Reshaping a nanobody against a Nocardia DUF4440 protein

The surface this nanobody covers combines helices, strands and loops, with hydrophobic side chains lying among charged ones. It belongs to the target, a DUF4440 domain-containing protein from Nocardia.

Target sequence: MPDTWSDPLDPVTEIEKAHALLATWLGSEAPRQIFDEFARTLHVAFTMVTIDGTTVDRAELLEGLPAARNSRPGLVIEISQARILVGTAELVVVRFLERHRLADAHTDRSVTAVLSVDEVRGFSWRALQETAVAD

Starting nanobody: EVQLVESGGGVVQPGGSLRLSCAASGSIEYADLAAWYRQAPGKQRELVALIFSSKSTSSADSVKGRFTISRVNAKDTVYLQMNSLRPEDTALYYCYMDNFSFFLLYDYWGQGTLVTVSS

Folding the sequences together gives this model.
Amino acid sequence: MPDTWSDPLDPVTEIEKAHALLATWLGSEAPRQIFDEFARTLHVAFTMVTIDGTTVDRAELLEGLPAARNSRPGLVIEISQARILVGTAELVVVRFLERHRLADAHTDRSVTAVLSVDEVRGFSWRALQETAVAD
Amino acid sequence: EVQLVESGGGVVQPGGSLRLSCAASGSIEYADLAAWYRQAPGKQRELVALIFSSKSTSSADSVKGRFTISRVNAKDTVYLQMNSLRPEDTALYYCYMDNFSFFLLYDYWGQGTLVTVSS
């Protein structure tokens, strides 16, 4: 297991916060402030690989998210099984399960993510990759 | 351009059954969510049932135990089996699918198929 993370900043709290913002945006008639706050969690050089294998950069993601507002009304995103794989003063690599839930139904993704550490702002999302979890 | 085409609507007596089908006219890669909505005269459109590509489902309380949603992922096809139909199920039923990609939201709606339950 990696060494115990003793920094007062908790990467799991950041993971939960970013996904709560995203779920609020996707799942409701959320105010623009939710989108702006979500965008500020992303590193300027952020990239991700989606469950379909598409690479998306920060600009592409933020260009598409306005149209996705309330596209899944009532969406809840639940984070579980978070595991710090690497923790340094400059970055954290984490793995977690991301559950998208609509009422009684759900779909899961296994995520590996890289968070950059900033002593003033905390964390920013540098990269992530999602893999679909079959039921 | 992809279109969703519903079929299977019609007129039935209370207690009857119908099976609605919805097929995409083209390929919808990674249609993650599929659903049926309905709109009765004078009412707002409401969710009837949804299904993820994982086959996990949810149904509105008003139809639980009577309606079953299912899908065939390889064919971008979704079905709604409607049993024990009641007059209050009379509505225009719409098929919905989306490809949930953070890059772009792709959502598709059908034109609707009319279900009439009359005594």

All structures and binding outcomes here are predictions from modelled interfaces, and none is measured. Numbering runs sequentially along each chain, without an antibody scheme. Substitutions are always in the binder, mostly in its binding loops, CDR1 to CDR3. Each candidate is built from the best design so far and compared with it.

Are D98→S and F103→Y, both in CDR3, favourable for binding?

Prediction: Neutral, so neither is kept. Binder position 98 trades its salt bridge with target R72 for a hydrogen bond. Where F103 only grazes target G64, the tyrosine rests against target M48 and L61. A weaker polar link and better packing may cancel out.

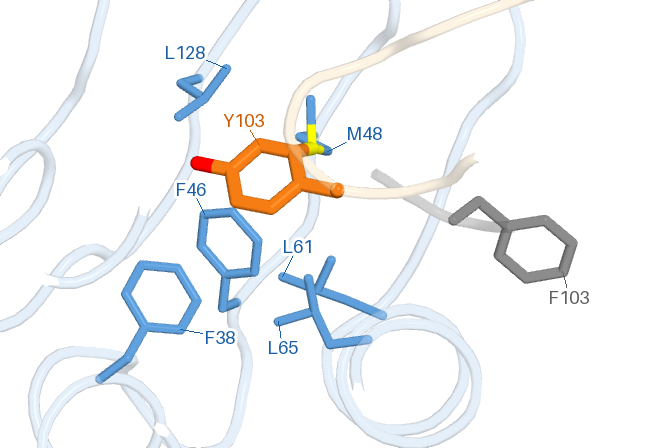
F103→Y near target M48 and L61, with the old binder overlaid on the new pose, the old side chain gray, the new one orange and target residues blue. Only one of the repeated predictions is pictured each time, with dashes for its possible hydrogen bonds; a bond that most other predictions lack is treated as absent in the text.

Following D32→G in CDR1 and S56→T in CDR2, how does the binder compare?

Prediction: It binds worse. Glycine gives up D32's salt bridge to target R72. Threonine keeps the hydrogen bond to the target's H106 backbone but loses side-chain packing there, and the binder moves. Either substitution could be responsible.

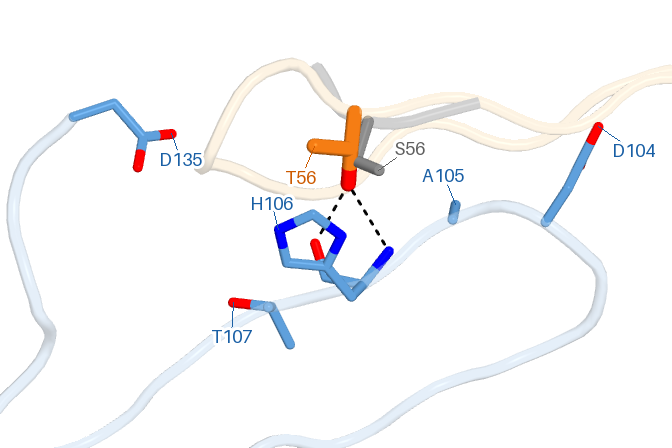
S56→T beside target A105, H106 and T107.

True or false: F52→W with S56→M, both in CDR2, would outperform the best design so far.

Prediction: False, it would underperform. Tryptophan extends F52's contacts to target H100 and R101, but methionine cannot make S56's hydrogen bond to target H106. The binder repositions, and its L33 and L50 leave target L102. The added bulk may disturb a close fit.

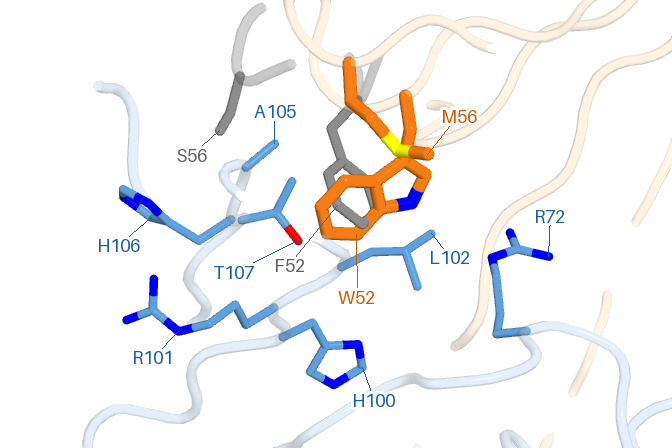
F52→W and S56→M with target H100, R101, L102 and A105 to T107.

A quick check on L33→I in CDR1 and S54→T in CDR2: gain, loss or wash?

Prediction: Loss. Binder residue 33 moves from target L102 to R72, while threonine loses S54's hydrogen bond to the target's H106 backbone and only brushes that strand. Both new side chains branch close to the backbone, which may hinder their fit.

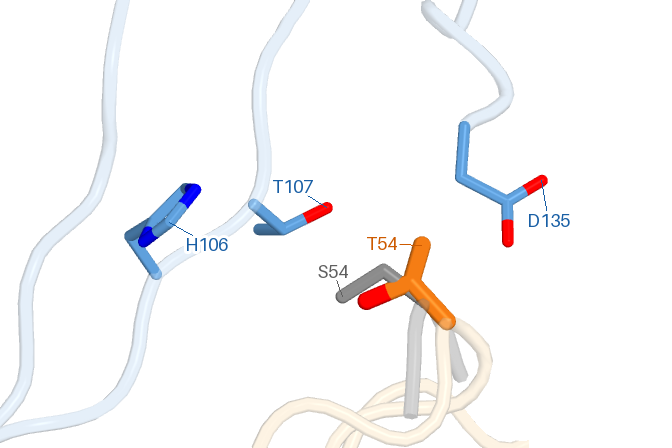
S54→T near target H106, T107 and D135.

Could you say whether F100→L in CDR3 helps binding?

Prediction: It neither helps nor harms, and is not kept. The binder's F100 lies against target L26, R72, H100 and R109, whereas leucine makes only faint contact with R109. The contacts do not explain why this costs so little.

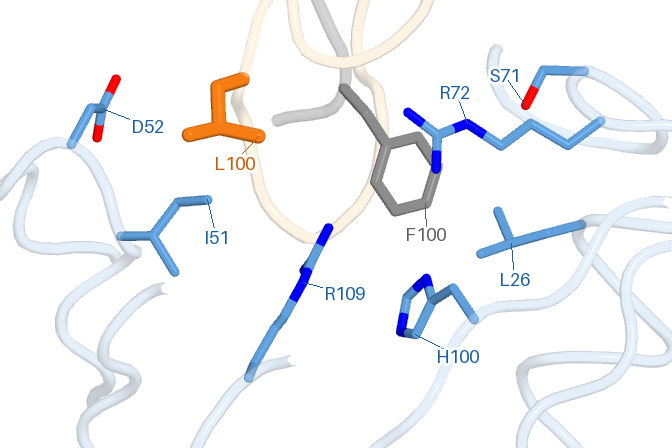
F100→L among target L26, R72, H100 and R109.

How does the binder fare with D98→W and L105→Y in CDR3?

Prediction: It binds worse. Tryptophan hydrogen-bonds to target S71 and leans on R72, and tyrosine adds target A67 and A68 to L105's contact with S71. However, binder positions 98 and 32 lose their salt bridges to target R72, and framework K64 loses its bridge to target D104. The extra packing apparently cannot replace them.

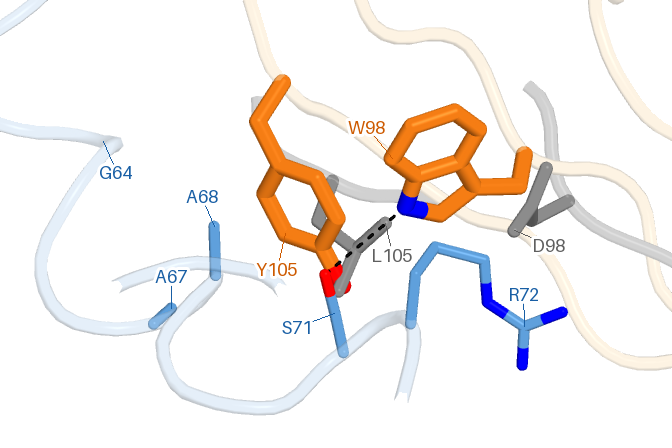
D98→W and L105→Y beside target A67, A68, S71 and R72.

Would S54→N in CDR2 with F102→V in CDR3 beat the best design so far?

Prediction: Yes, it would, and both are carried forward. Asparagine preserves the hydrogen bond to the target's H106 backbone and also reaches target D135. Valine settles against target L22, whereas the binder's F102 only skims target L61. Either improved fit could account for the gain.

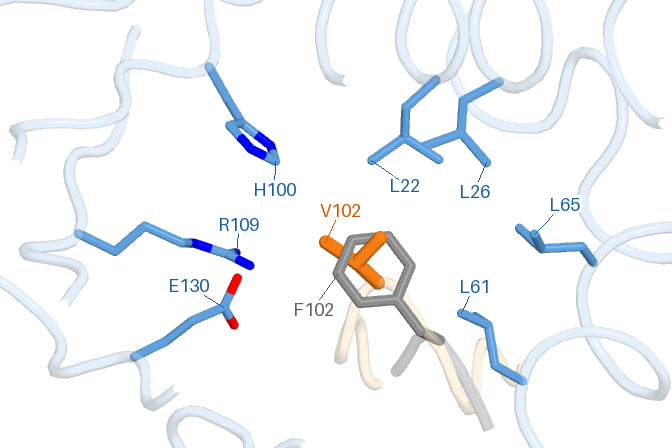
F102→V near target L22, L26, L61 and L65.

Is F100→L together with V102→F a gain, a loss or a wash?

Prediction: A wash, so neither is kept. Leucine retains target R72 but lets go of L26 and H100. The restored phenylalanine spreads from target L22 to H19, M48, E98, H100, R109 and E130. Many of these partners are polar, which may limit their value to a hydrophobic ring.

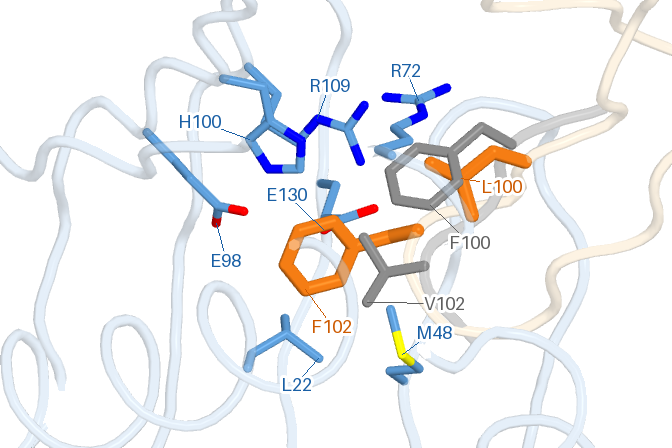
F100→L and V102→F with target L22, M48, R72, H100 and E130.

Is F52→D in CDR2 a favourable change?

Prediction: No, it is strongly unfavourable, and the binder has no reliable modelled placement. Its F52 normally covers target L102, A105, H106 and T107. Aspartate removes that broad hydrophobic face and would probably bury a charge without a partner.

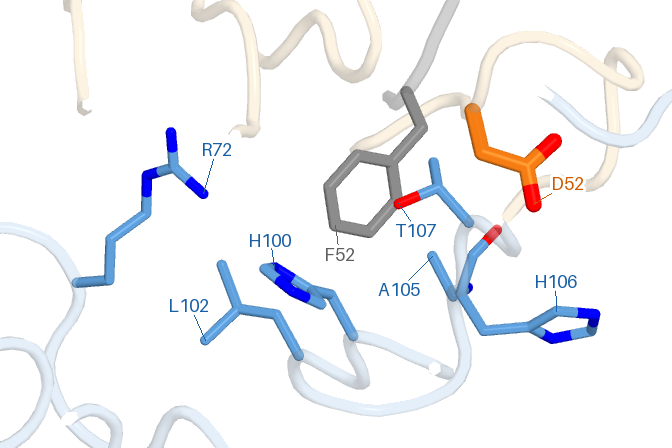
F52→D with target L102, A105, H106 and T107.

After S58→K in CDR2 and F103→N in CDR3, where does the binder stand?

Prediction: It binds far worse, with no trustworthy docking arrangement. Beforehand, the binder's S58 touches target D104, and its F103 lies against target M48 and L61. Lysine may be too long, or asparagine too polar for its neighbours, but the pair cannot be separated.

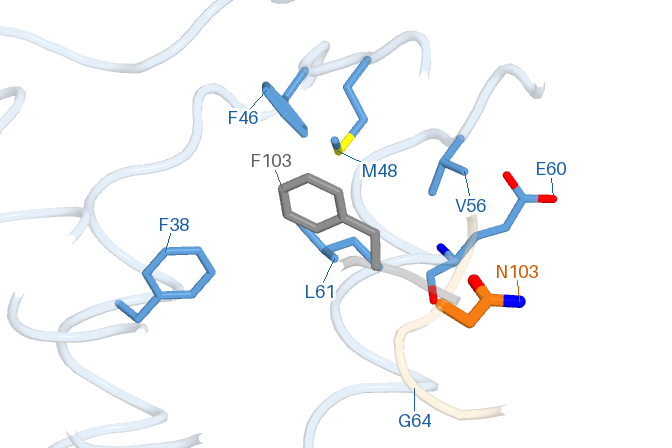
F103→N near target F46, M48, V56 and L61.

True or false: V102→F with F103→G would outperform the best design so far.

Prediction: True, and both are carried forward. Glycine relinquishes F103's hold on target M48 and L61. The binder's F102, replacing a valine that touches target L22, nestles among target H19, L22, F38, F46, M48, W125 and L128, and its backbone hydrogen-bonds to target E130.

Nearby, the binder's S101 gains hydrogen bonds to target E130 and the I51 backbone, and its F100 backbone bonds to target R109. Earlier designs with F102 beside a bulky residue 103 lack this fit, suggesting that glycine supplies the room or flexibility for the ring to enter the hydrophobic pocket.

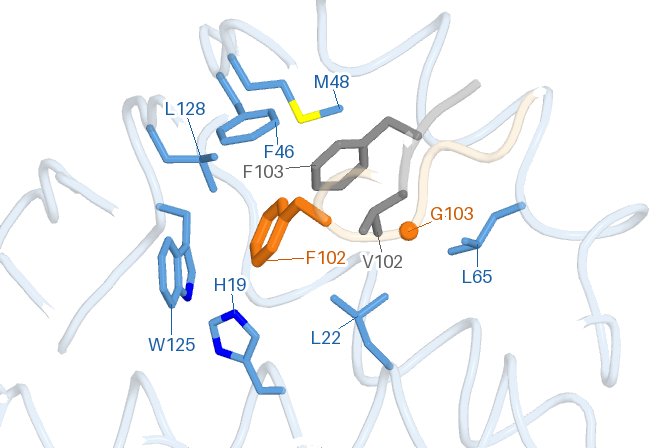
V102→F and F103→G among target L22, F46, M48, W125 and L128.

What about Y106→S in CDR3: gain, loss or wash?

Prediction: Wash, and the tyrosine stays. Neither side chain has a lasting contact with the target, which probably explains the tolerance. Elsewhere, the binder's D32 switches from target R72 to T107 with no net benefit.

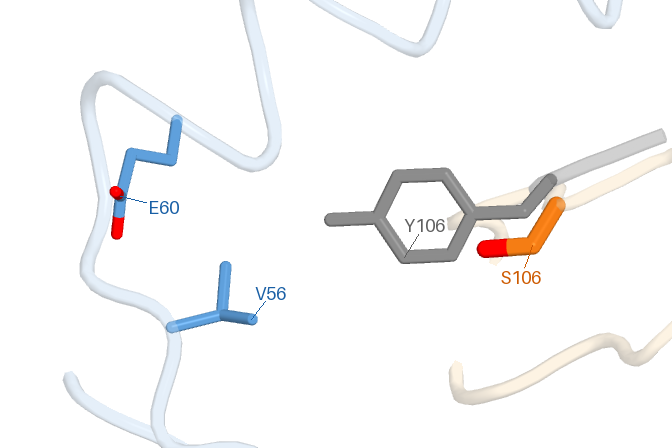
Y106→S with target V56 and E60.

Do Y30→M in CDR1 and N54→F in CDR2 favour binding?

Prediction: No, they are strongly unfavourable. Methionine abandons Y30's contacts with target I51 and A132. Phenylalanine reaches target A132, V133 and A134 but cannot keep N54's hydrogen bond to the target's H106 backbone. Both losses plausibly matter.

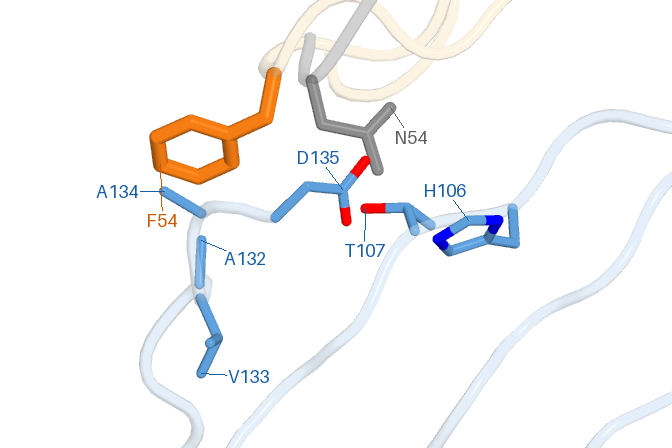
N54→F near target H106, T107 and A132 to A134.

Following G103→R in CDR3, how does the binder compare?

Prediction: It binds worse. Glycine sits lightly against a hydrophobic patch including target L22, L61 and L65, while arginine finds no stable partner. The binder's hydrogen bonds from F100 to target R109 and from S101 to target I51 disappear, suggesting that a long, charged side chain unsettles the loop.

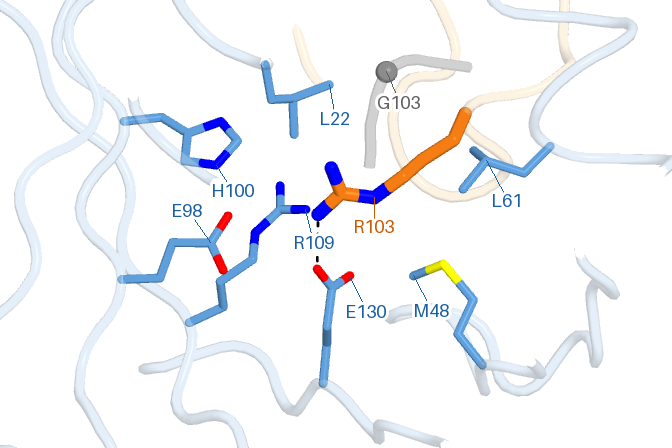
G103→R near target L22, M48, L61 and E130, with the old binder overlaid on the new pose.

Would Y30→W in CDR1 with S58→T in CDR2 outperform the best design so far?

Prediction: No, the two would tie, so neither substitution is kept. Tryptophan holds the same target partners as tyrosine, I51 and A132. Threonine exchanges target D104 for A103 and A105. Both substitutions preserve the side chain's general character, which may be enough.

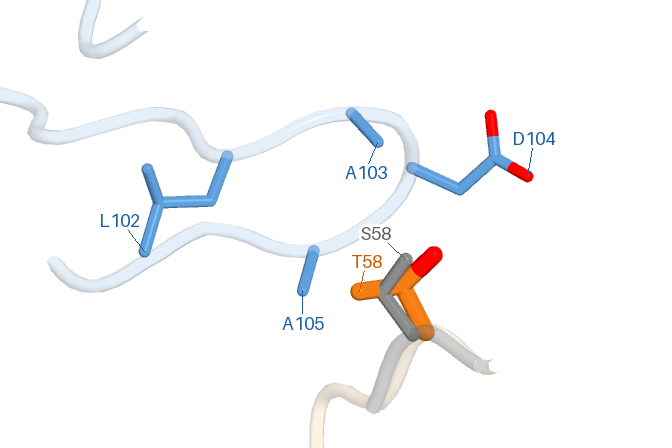
S58→T beside target A103, D104 and A105.

Gain, loss or wash for L50→E in CDR2 with L105→V in CDR3?

Prediction: A large loss. Glutamate breaks L50's contact with target L102, and the shorter valine hardly reaches target S71. The binder shifts, and its L33 and F52 lose contacts too. Placing a charge beside a target leucine is a likely cause, though it is not tested alone.

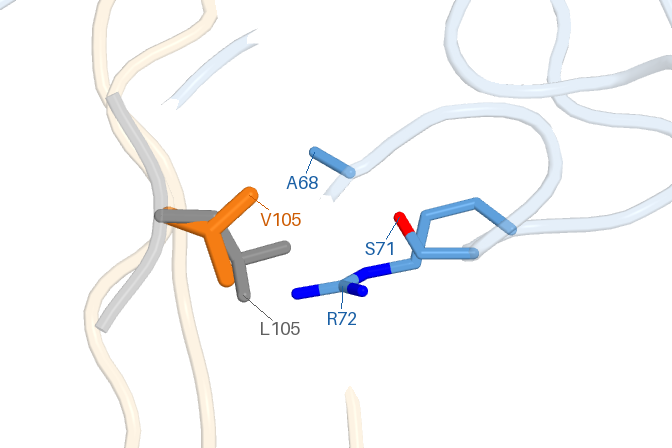
L105→V near target A68, S71 and R72.

Could you say whether F52→L in CDR2 is favourable?

Prediction: It is unfavourable. Leucine keeps target A105, H106 and T107 but no longer reaches target L102, which the binder's L33 also leaves. The penalty is smaller than with aspartate, suggesting that hydrophobicity helps here but phenylalanine's size and shape matter too.

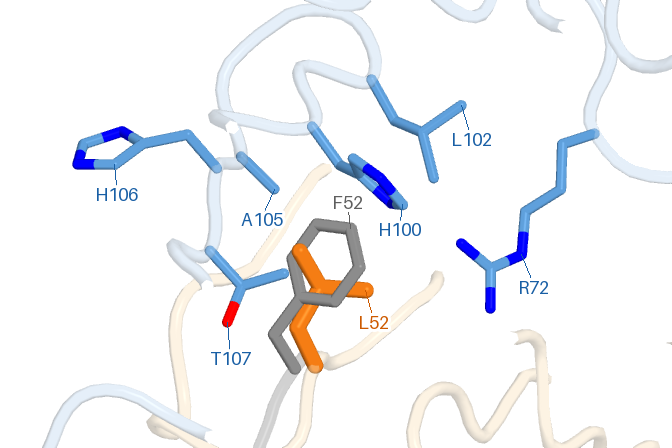
F52→L with target L102, A105, H106 and T107.

With F100→L in the current CDR3, how does the binder compare?

Prediction: It binds better, and the substitution is kept. Leucine drops the contact with target H100 but retains target L26, R72 and the backbone hydrogen bond to R109. The binder's F102 gains target L61 and loses H19, while its D32 turns from target R72 to T107.

This leucine appears earlier in tied candidates, so its benefit seems to depend on the loop arrangement that comes with F102 and G103. The contacts alone do not settle why.

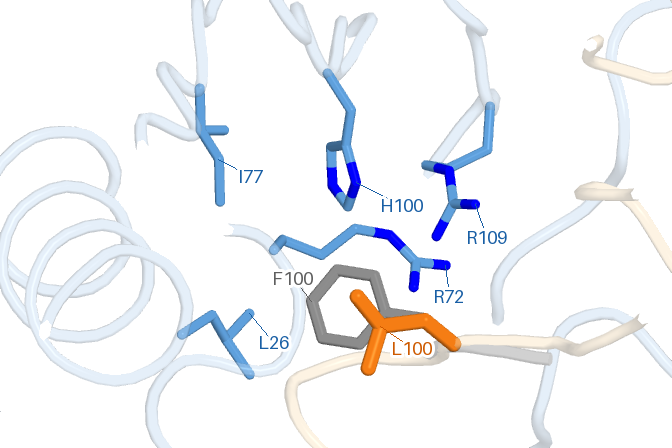
F100→L among target L26, R72, H100 and R109.

That candidate is the best overall, predicted to bind far better than the starting nanobody and with a confidently modelled interface. It differs by S54→N, F100→L and F103→G, position 102 having returned to phenylalanine.

Final sequence: EVQLVESGGGVVQPGGSLRLSCAASGSIEYADLAAWYRQAPGKQRELVALIFSNKSTSSADSVKGRFTISRVNAKDTVYLQMNSLRPEDTALYYCYMDNLSFGLLYDYWGQGTLVTVSS

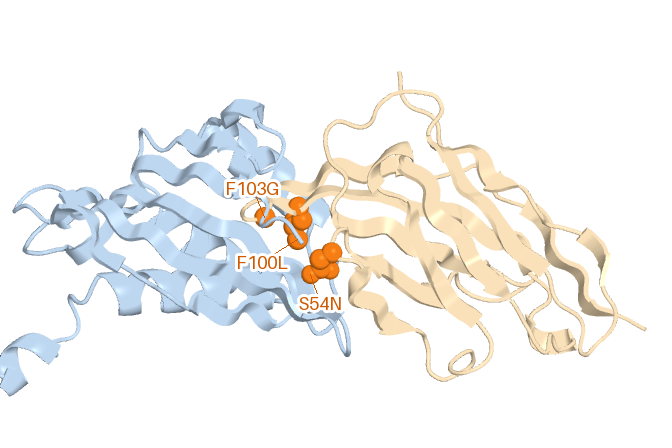
The whole final complex, with the target pale blue, the binder pale orange and side chains that differ from the start as orange spheres.

What, then, does this target want from a binder?

In CDR3, the predictions favour phenylalanine at 102, seated among target L22, F38, F46, M48, L61, W125 and L128, with glycine beside it at 103. In that setting they prefer leucine at 100, against target L26 and R72, and the binder's S101 supplies hydrogen bonds to target I51 and E130.

In CDR2, they favour phenylalanine at 52 and leucine at 50 against target L102, with small polar residues, N54 and S56, bonding to the target's H106 backbone. The best design also keeps an aromatic residue at 30 against target I51 and A132, and salt bridges from binder D32, D98 and K64 to target R109, R72 and D104, respectively. Binder position 106 appears tolerant.

The clearest things to avoid are aspartate or leucine at binder position 52 and arginine at 103. Paired substitutions also caution against a charge at 50, losing the hydrogen bonds at 54 and 56, and adding bulk at the expense of salt bridges.